Researcher: A serine in an Asp-Ser-Leu motif, where acyl carrier proteins normally carry their phosphopantetheine arm, marks this site on the acyl carrier protein from Flavobacteriales.

The target sequence is: MKEKIIQIMAEVFEMPINDFPVEISQDSIENWDSLRHLNLIVELEETFNKSFNPEDIAEMTSLEKIMDFLSN

The starting binder, a nanobody, is: EVQLVESGGGLVQPGGSLRLSCAASGFTSDIYIDSWVRQAPGKGLEWVSYIFSNGGRTNYADSVKGRFTISRDNSKNTLYLQMNSLRAEDTASYYCARYHLLDPDSNVWGQGTLVTVSS

Predicted complex (target, then binder):
């Protein structure tokens, strides 16, 4: 799960995986804007066959939070 | 400042249909998510549907898939929820909400419109 999420993030943010900081979040990823966020959500919903609550979408701002939402 | 006003609620029999409207006033320059959220009497909030402001995606809670359709009319700055095949469990106050991504303090909610499904 974690490795797949990071792979999706690398594609959406157009970043090499090696450039990701230890703590991956909206605060640590410079180009994590609204458009990239929505593209990330689309890929996550399709990859994991999930339908996210819009309130949760707005809170999915770090790798840790994304993993928590996907584990439920 | 964005304001959202819902309308179209009322009493309808099981199996019937209703169309809810959510008129937005004001302008949002960033990308956002419009959604419908409902609250049945004595229950918590339940997400119903969302639509991206850029047209990239719509989605639905499992409880309404195949029966409800979310849409937008950009020329009227209005969000819609077409509700078909209504059931007693759809009885709730229906709210529209606009989520401004990456700034949840700027999210906006309407006042709600009551939908009652009863014979």
């Amino acid at each position: 799960m974690k490795e797949k999420i990071i792979q999706i993030m690398a594609e959406v943010f157009e970043m090499p995986i090696n450039d990701f900081p230890v703590e991956i979040s909206q605060d640590s990823i410079e180009n994590w804007d609204s458009l990239r966020h929505l593209n990330l959500i689309v890929e996550l919903e399709e990859t994991f066959n999930k339908s996210f609550n819009p309130e949760d979408i707005a809170e999915m701002t770090s790798l840790e939070k994304i993993m928590d939402f996907l584990s439920n | 400042e964005v304001q959202l006003v819902e309308s179209g609620g009322g009493l309808v029999q099981p199996g019937g249909s209703l169309r809810l409207s959510c008129a937005a006033s004001g302008f949002t320059s960033d990308i956002y998510i419009d959604s419908w959220v409902r609250q049945a009497p004595g229950k918590g909030l339940e997400w119903v549907s969302y639509i991206f402001s850029n047209g990239g995606r719509t989605n639905y809670a499992d409880s309404v898939k195949g029966r409800f359709t979310i849409s937008r009319d950009n020329s009227k700055n209005t969000l819609y929820l077409q509700m078909n095949s209504l059931r007693a469990e759809d009885t709730a106050s229906y709210y529209c909400a606009r989520y401004h991504l990456l700034d949840p303090d700027s999210n906006v909610w309407g006042q709600g419109t009551l939908v009652t499904v009863s014979s």

Modeller: That serine is target Ser34; numbering runs sequentially along each chain, without an antibody scheme. All structures and binding effects here are predictions, not measurements.

Researcher: Binder Phe52, in CDR2, rests against target Leu38 and Val42. Might F52L be expected to bind more poorly?

Modeller: Yes, far poorer binding is expected. No reliable complex emerges, so perhaps leucine cannot cover this hydrophobic patch as the broad ring does.

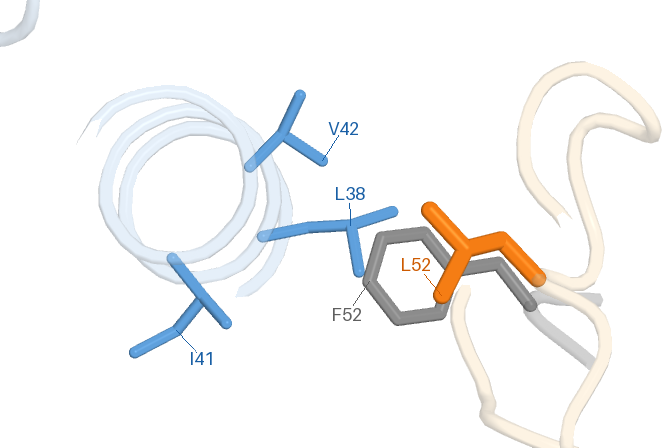
F52L beside target Leu38, Ile41 and Val42, with the old side chain gray, the new one orange and target residues blue. In every panel, a dashed line is a polar contact in that particular model; the text counts only contacts that most of the models share.

Researcher: Ile31 in CDR1 touches target Leu35 and Leu38, and Leu101 in CDR3 touches target Ser34, His37 and Leu38. Would you expect I31Y+L101P to help engagement?

Modeller: Yes, it should help, and this candidate becomes the running best. Tyr31 adds contact with target Ser34, Pro101 trades packing against target His37 for a backbone hydrogen bond, and binder Phe52 reaches target Ile41 and Ile57. Proline may steady the loop, but either edit could be responsible.

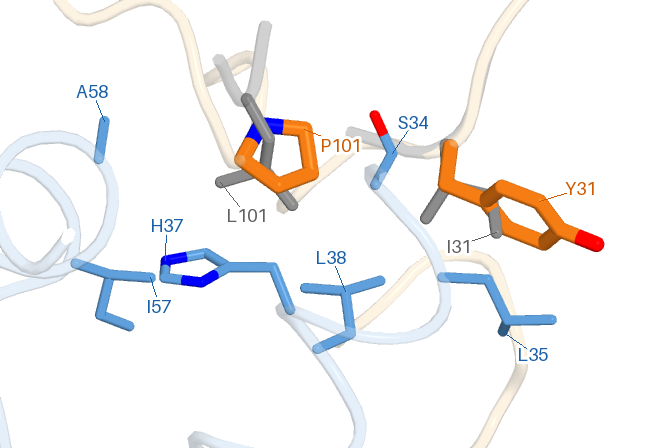
I31Y+L101P with target Ser34, Leu35, His37 and Leu38.

Researcher: Ile33 in CDR1 meets target Leu38 and Ile57, while Asn59 in CDR2 hydrogen-bonds to target Glu45 and Ser51. Would I33L+N59G bind better or worse than the running best?

Modeller: Far worse, by prediction, with no dependable placement on the target. Glycine removes a hydrogen-bonding side chain and leucine branches differently; either could hurt.

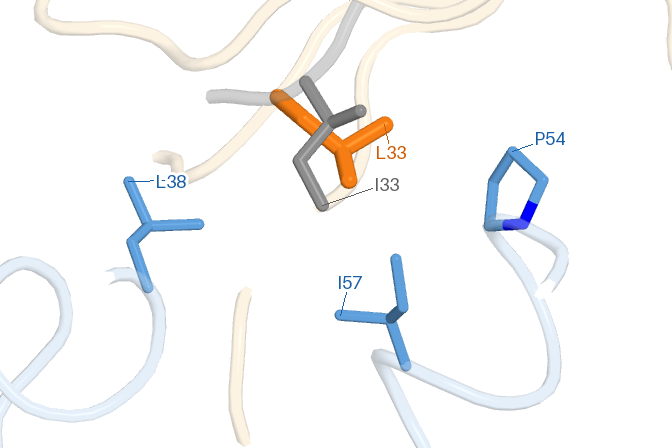
I33L with target Leu38, Pro54 and Ile57.

Researcher: Ser53 in CDR2 has no lasting target contact. Should S53D be avoided?

Modeller: Yes, predicted binding drops. Aspartate finds no steady partner either. Binder Asn54 gains a hydrogen bond to target Asn39, but binder Tyr31, Arg57 and Asn59 lose their links to target Leu38, Glu46 and Glu45, respectively. The charge may shift the loop against this acidic target.

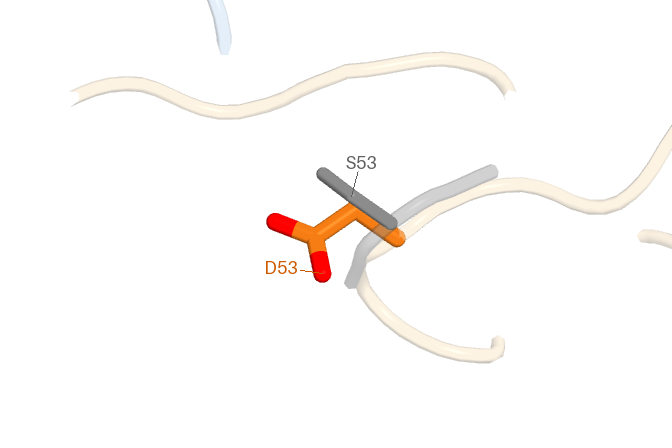
S53D, with no target residue near enough to draw.

Researcher: His100 in CDR3 hydrogen-bonds to target Ser34. Might H100V weaken binding?

Modeller: Yes, much weaker binding is expected. Valine loses that bond and only grazes target Ala58. Neighbouring binder Leu102 leaves target Ser34 and picks up Trp32 and Thr61, suggesting that the branched side chain rearranges CDR3.

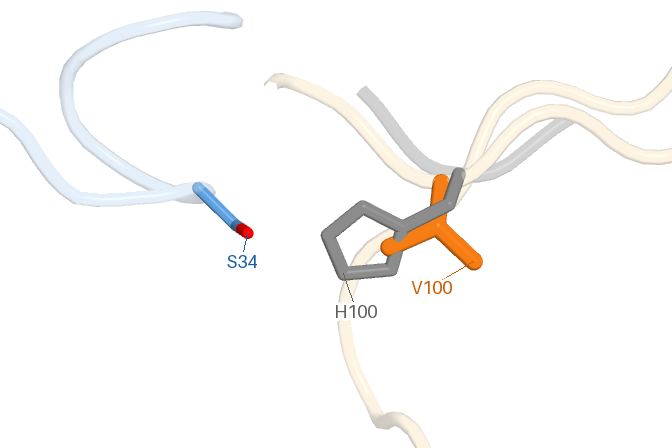
H100V beside target Ser34.

Researcher: Gly56 in CDR2 just brushes target Val42, and Leu102 in CDR3 lies against target Gln26, Asp33, Ser34 and His37. Would G56W+L102K help the binder engage?

Modeller: No, it should hinder engagement. Trp56 meets target Asn39, but Lys102 makes only glancing contacts, even with target Asp33. Losing leucine's packing plausibly outweighs what tryptophan adds, though the edits are not separated.

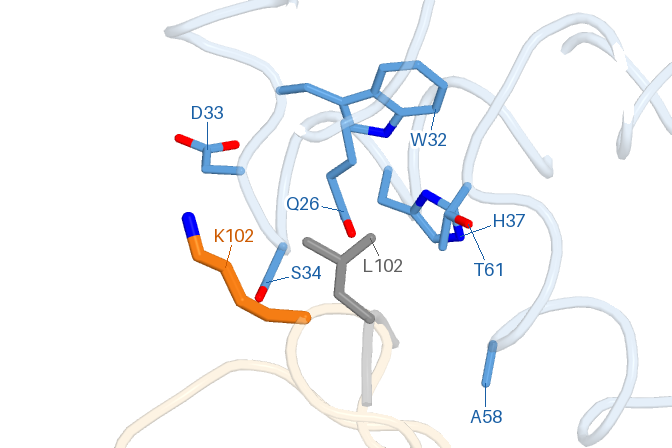
L102K with target Gln26, Trp32, Asp33, Ser34 and His37.

Researcher: Asn54 in CDR2 contacts target Leu35, and Pro104 in CDR3 contacts target Ala58 and Glu59. Would N54I+P104E bind better or worse?

Modeller: Worse than the running best, as modelled. Ile54 packs against target Leu38 instead. Glu104 keeps target Ala58 but sits near target Glu59, so charge repulsion may contribute.

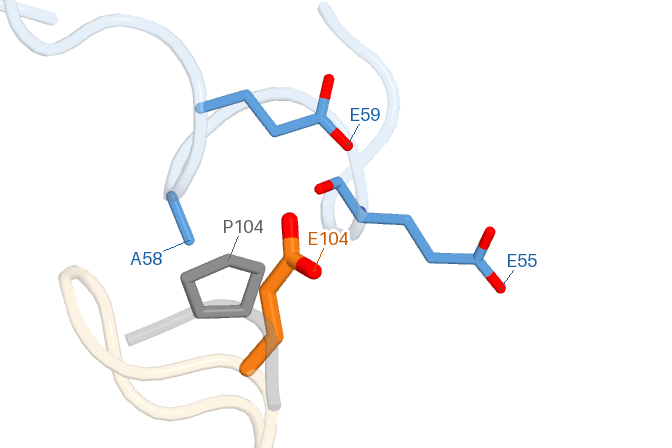
P104E with target Glu55, Ala58 and Glu59.

Researcher: Asp30 in CDR1 hydrogen-bonds to target Ser34. Is D30Y an edit to avoid?

Modeller: Yes, computed binding falls. Tyrosine finds no stable contact, and binder Tyr31, Trp47 and Asn59 lose links to target Leu38, Ser51 and Glu45, respectively. A new hydrogen bond from binder Tyr99 to target Glu55 apparently cannot compensate. A short acceptor seems better suited to the serine's hydroxyl.

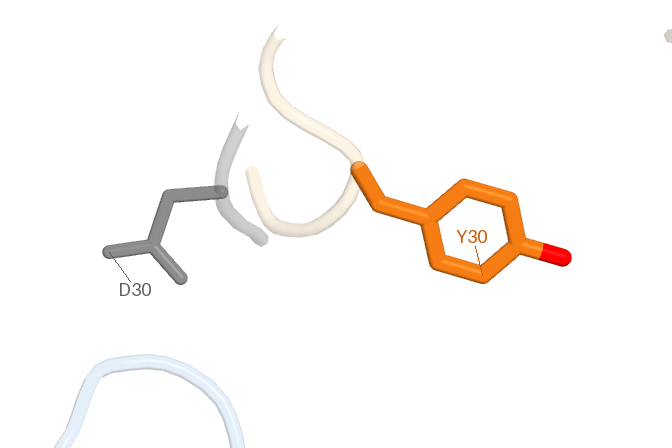
D30Y, with the old binder laid onto the new pose and no target residue near enough to draw.

Researcher: Binder Tyr31 covers target Ser34, Leu35 and Leu38, while Asp105 in CDR3 has no steady partner. Might Y31L+D105G bind more poorly?

Modeller: No, it is predicted to bind better, and both edits join Pro101 in the running best. Leu31 keeps the same partners, and Gly105 still has none. Binder Arg57 gains packing against target Glu46, while binder Phe52 loses target Ile57. Leucine may suit the target's leucines, or shedding a negative charge may help; the contacts do not settle it.

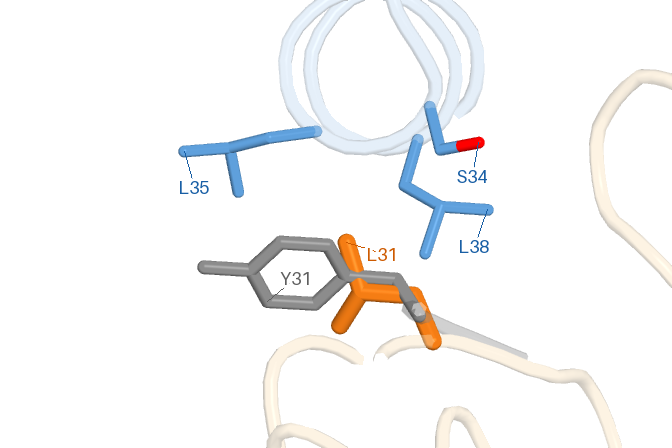
Y31L with target Ser34, Leu35 and Leu38.

Researcher: Tyr50 in CDR2 hydrogen-bonds to target Glu45 and leans on target Pro54. Would you expect Y50L to help?

Modeller: No, it should hinder engagement severely. Leucine touches target Asn53 and Pro54 but cannot bond to the glutamate, and binder framework Trp47 loses target Ser51 and Phe52. Tyrosine probably supplies both a polar anchor and a shape that seats its neighbour.

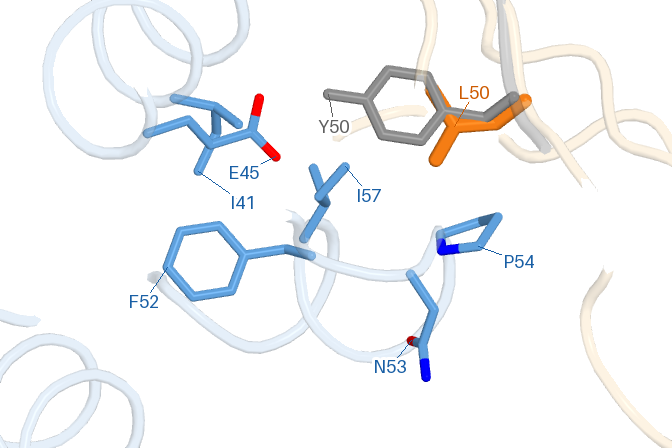
Y50L with target Glu45, Phe52, Asn53 and Pro54.

Researcher: Binder Tyr50 therefore keeps those partners, while binder His100 now only skims target Ser34 and Ala58. Would Y50I+H100N bind better or worse than the running best?

Modeller: Far worse, in the prediction, and no trustworthy pose appears. Isoleucine, like leucine, lacks tyrosine's ring and hydroxyl, although H100N may add to the damage.

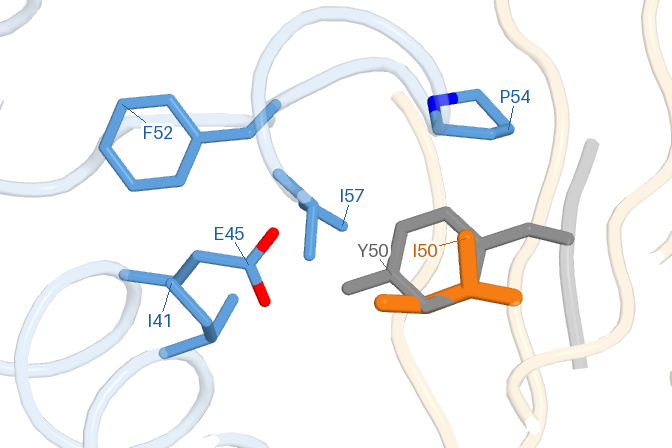
Y50I with target Ile41, Glu45 and Pro54.

Researcher: Binder Asn54 now scarcely reaches target Leu35, and binder Asn59 bonds to target Glu45 and Ser51. Should N54L+N59M be avoided?

Modeller: Yes, predicted binding drops sharply. Leu54 has no lasting contact, and Met59 lies against the same two target residues without hydrogen bonds. Packing may be a poor substitute at this polar spot, though N54L could share the blame.

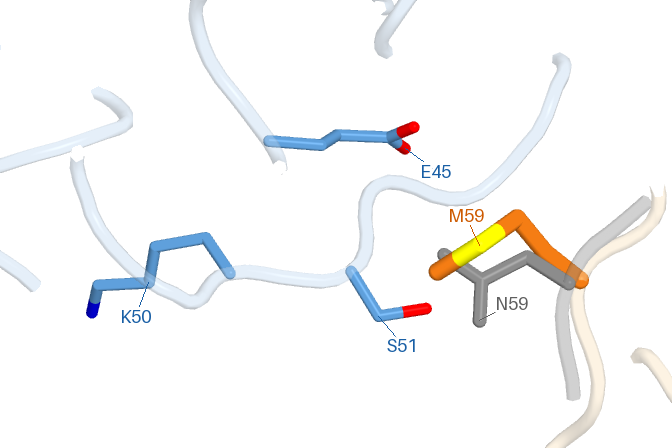
N59M with target Glu45, Lys50 and Ser51.

Researcher: Tyr99 in CDR3 rests on target Pro54 and Glu55, sharing the proline with binder Tyr50. Might Y50H+Y99L bind more poorly?

Modeller: Yes, far poorer binding is expected. Both new residues touch target Pro54, but the bond to target Glu45 and the packing against Glu55 disappear. Binder Trp47 again loses target Ser51 and Phe52. Both replacements may simply be too short.

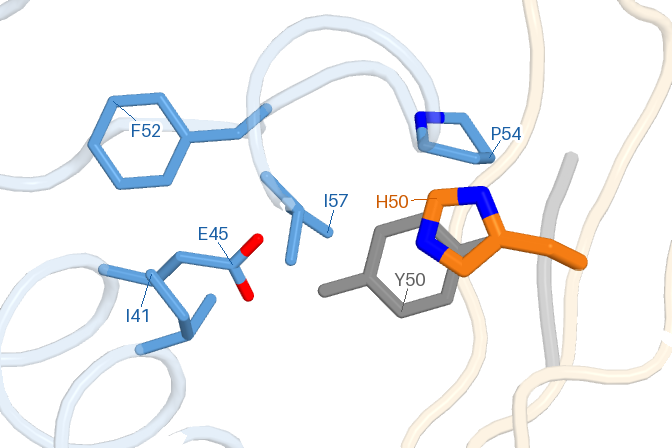
Y50H with target Glu45, Phe52 and Pro54.

Researcher: Binder Pro101 sits against target Ser34 and Leu38. Would P101F improve engagement?

Modeller: No, it is predicted to hinder it greatly. Phenylalanine keeps target Ser34 and reaches His37 and Ala58, but gives up Leu38. Although binder Asp30 regains its bond to target Ser34, the compact, rigid proline seems to fit this loop much better.

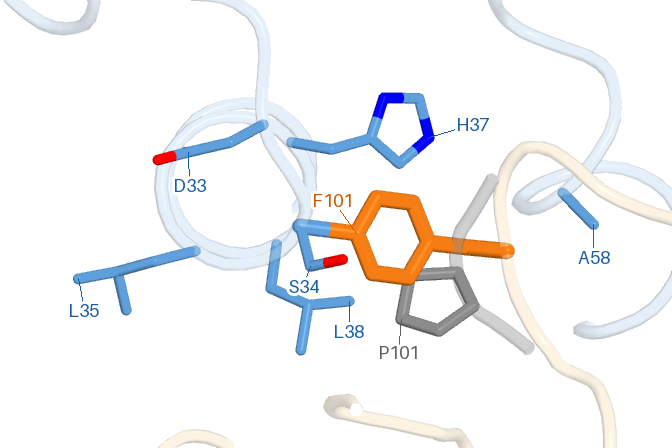
P101F with target Ser34, His37, Leu38 and Ala58.

Researcher: Binder Leu31 touches target Ser34, Leu35 and Leu38, and binder Tyr50 bonds to target Glu45. Would L31I+Y50R bind better or worse?

Modeller: Far worse than the running best, as computed. Ile31 keeps the same partners. Arg50 forms a salt bridge with target Glu45, bonds to the backbone of target Phe52 and retains Pro54, yet binder Trp47 loses target Ser51 and Phe52. That recurring loss suggests charge pairing cannot replace tyrosine's shape, though L31I may also contribute.

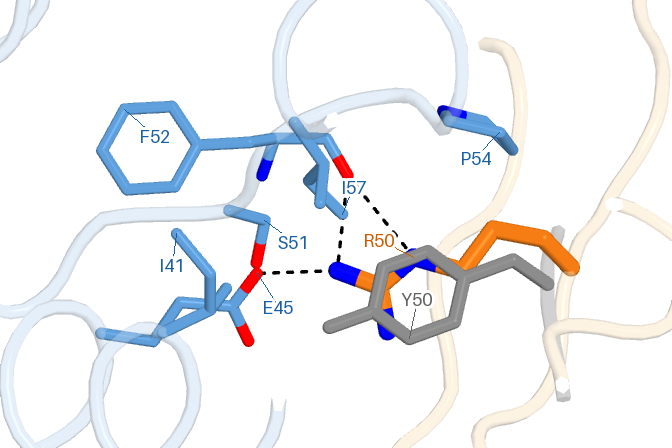
Y50R with target Glu45, Ser51, Phe52 and Pro54.

Researcher: Binder His100 grazes target Ser34 and Ala58, and binder Pro101 contacts target Ser34 and Leu38. Is H100D+P101L best avoided?

Modeller: Yes, modelled binding falls steeply, leaving no convincing complex. The starting design accommodates Leu101, which casts suspicion on the added negative charge, but losing proline may matter too.

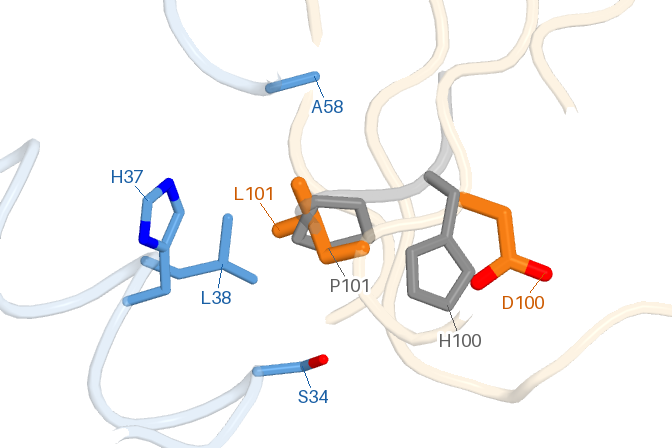
H100D+P101L with target Ser34, His37, Leu38 and Ala58.

Researcher: Binder Tyr99 still lies on target Pro54 and Glu55. Might Y99F be expected to bind less well?

Modeller: No, better binding is expected, and this candidate becomes the running best. Phe99 keeps both contacts. Binder Asp30 regains its bond to target Ser34, while binder Arg57 loses packing against target Glu46. The ring appears sufficient, and dropping the hydroxyl may lower the cost of shedding water.

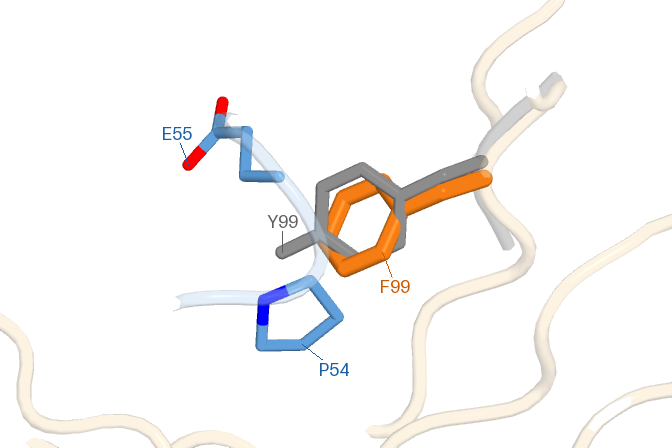
Y99F with target Pro54 and Glu55.

Researcher: Binder Leu31 and Pro101 both touch target Ser34 and Leu38, with Leu31 also meeting target Leu35. Would you expect L31H+P101R to help?

Modeller: No, it should hinder engagement badly, and the binder has no credible placement. Polar side chains probably suit the target's leucines poorly, though neither edit is isolated.

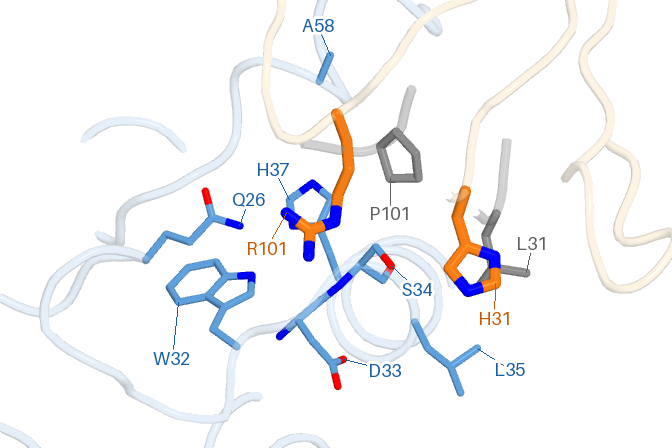
L31H+P101R with target Asp33, Ser34, Leu35 and His37.

Researcher: Which design is best overall?

Modeller: The one carrying I31L+Y99F+L101P+D105G relative to the start. Its predicted binding is far better than the starting design's, and its interface is confidently modelled.

Its sequence is: EVQLVESGGGLVQPGGSLRLSCAASGFTSDLYIDSWVRQAPGKGLEWVSYIFSNGGRTNYADSVKGRFTISRDNSKNTLYLQMNSLRAEDTASYYCARFHPLDPGSNVWGQGTLVTVSS

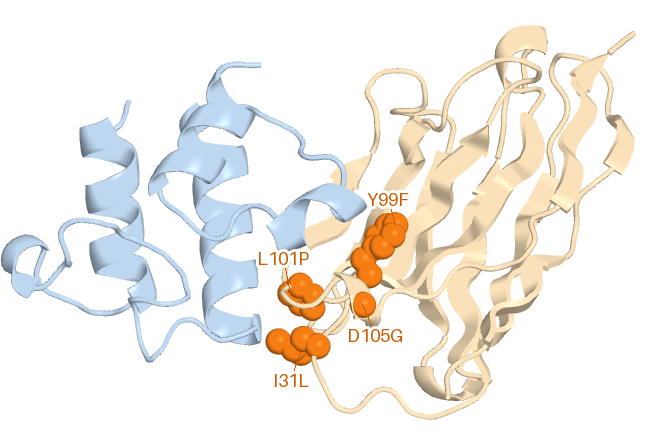
The final complex, with the target pale blue, the binder pale orange and side chains that differ from the start as orange spheres.

Researcher: What does this target want from a binder?

Modeller: The predictions favor close hydrophobic cover around target Leu38, supplied by binder Leu31, Ile33, an aromatic Phe52 and a compact Pro101, with Leu102 alongside at target His37. Around target Pro54 they favor the binder's aromatic rings: Trp47, Phe99, which needs no hydroxyl, and Tyr50, whose hydroxyl reaches target Glu45. Polar contacts complete the site, with binder Asp30 at target Ser34, binder Asn59 at target Ser51, and binder Arg57 at target Glu45 and Glu46.

On the binder, single edits argue against leucine at 50 or 52, bulky rings at 30 or 101, valine at 100 and aspartate at 53. Paired edits suggest, less firmly, keeping Asn59, avoiding charged side chains at 101 and 102, and adding no acidic residues to CDR3 against this already acidic target.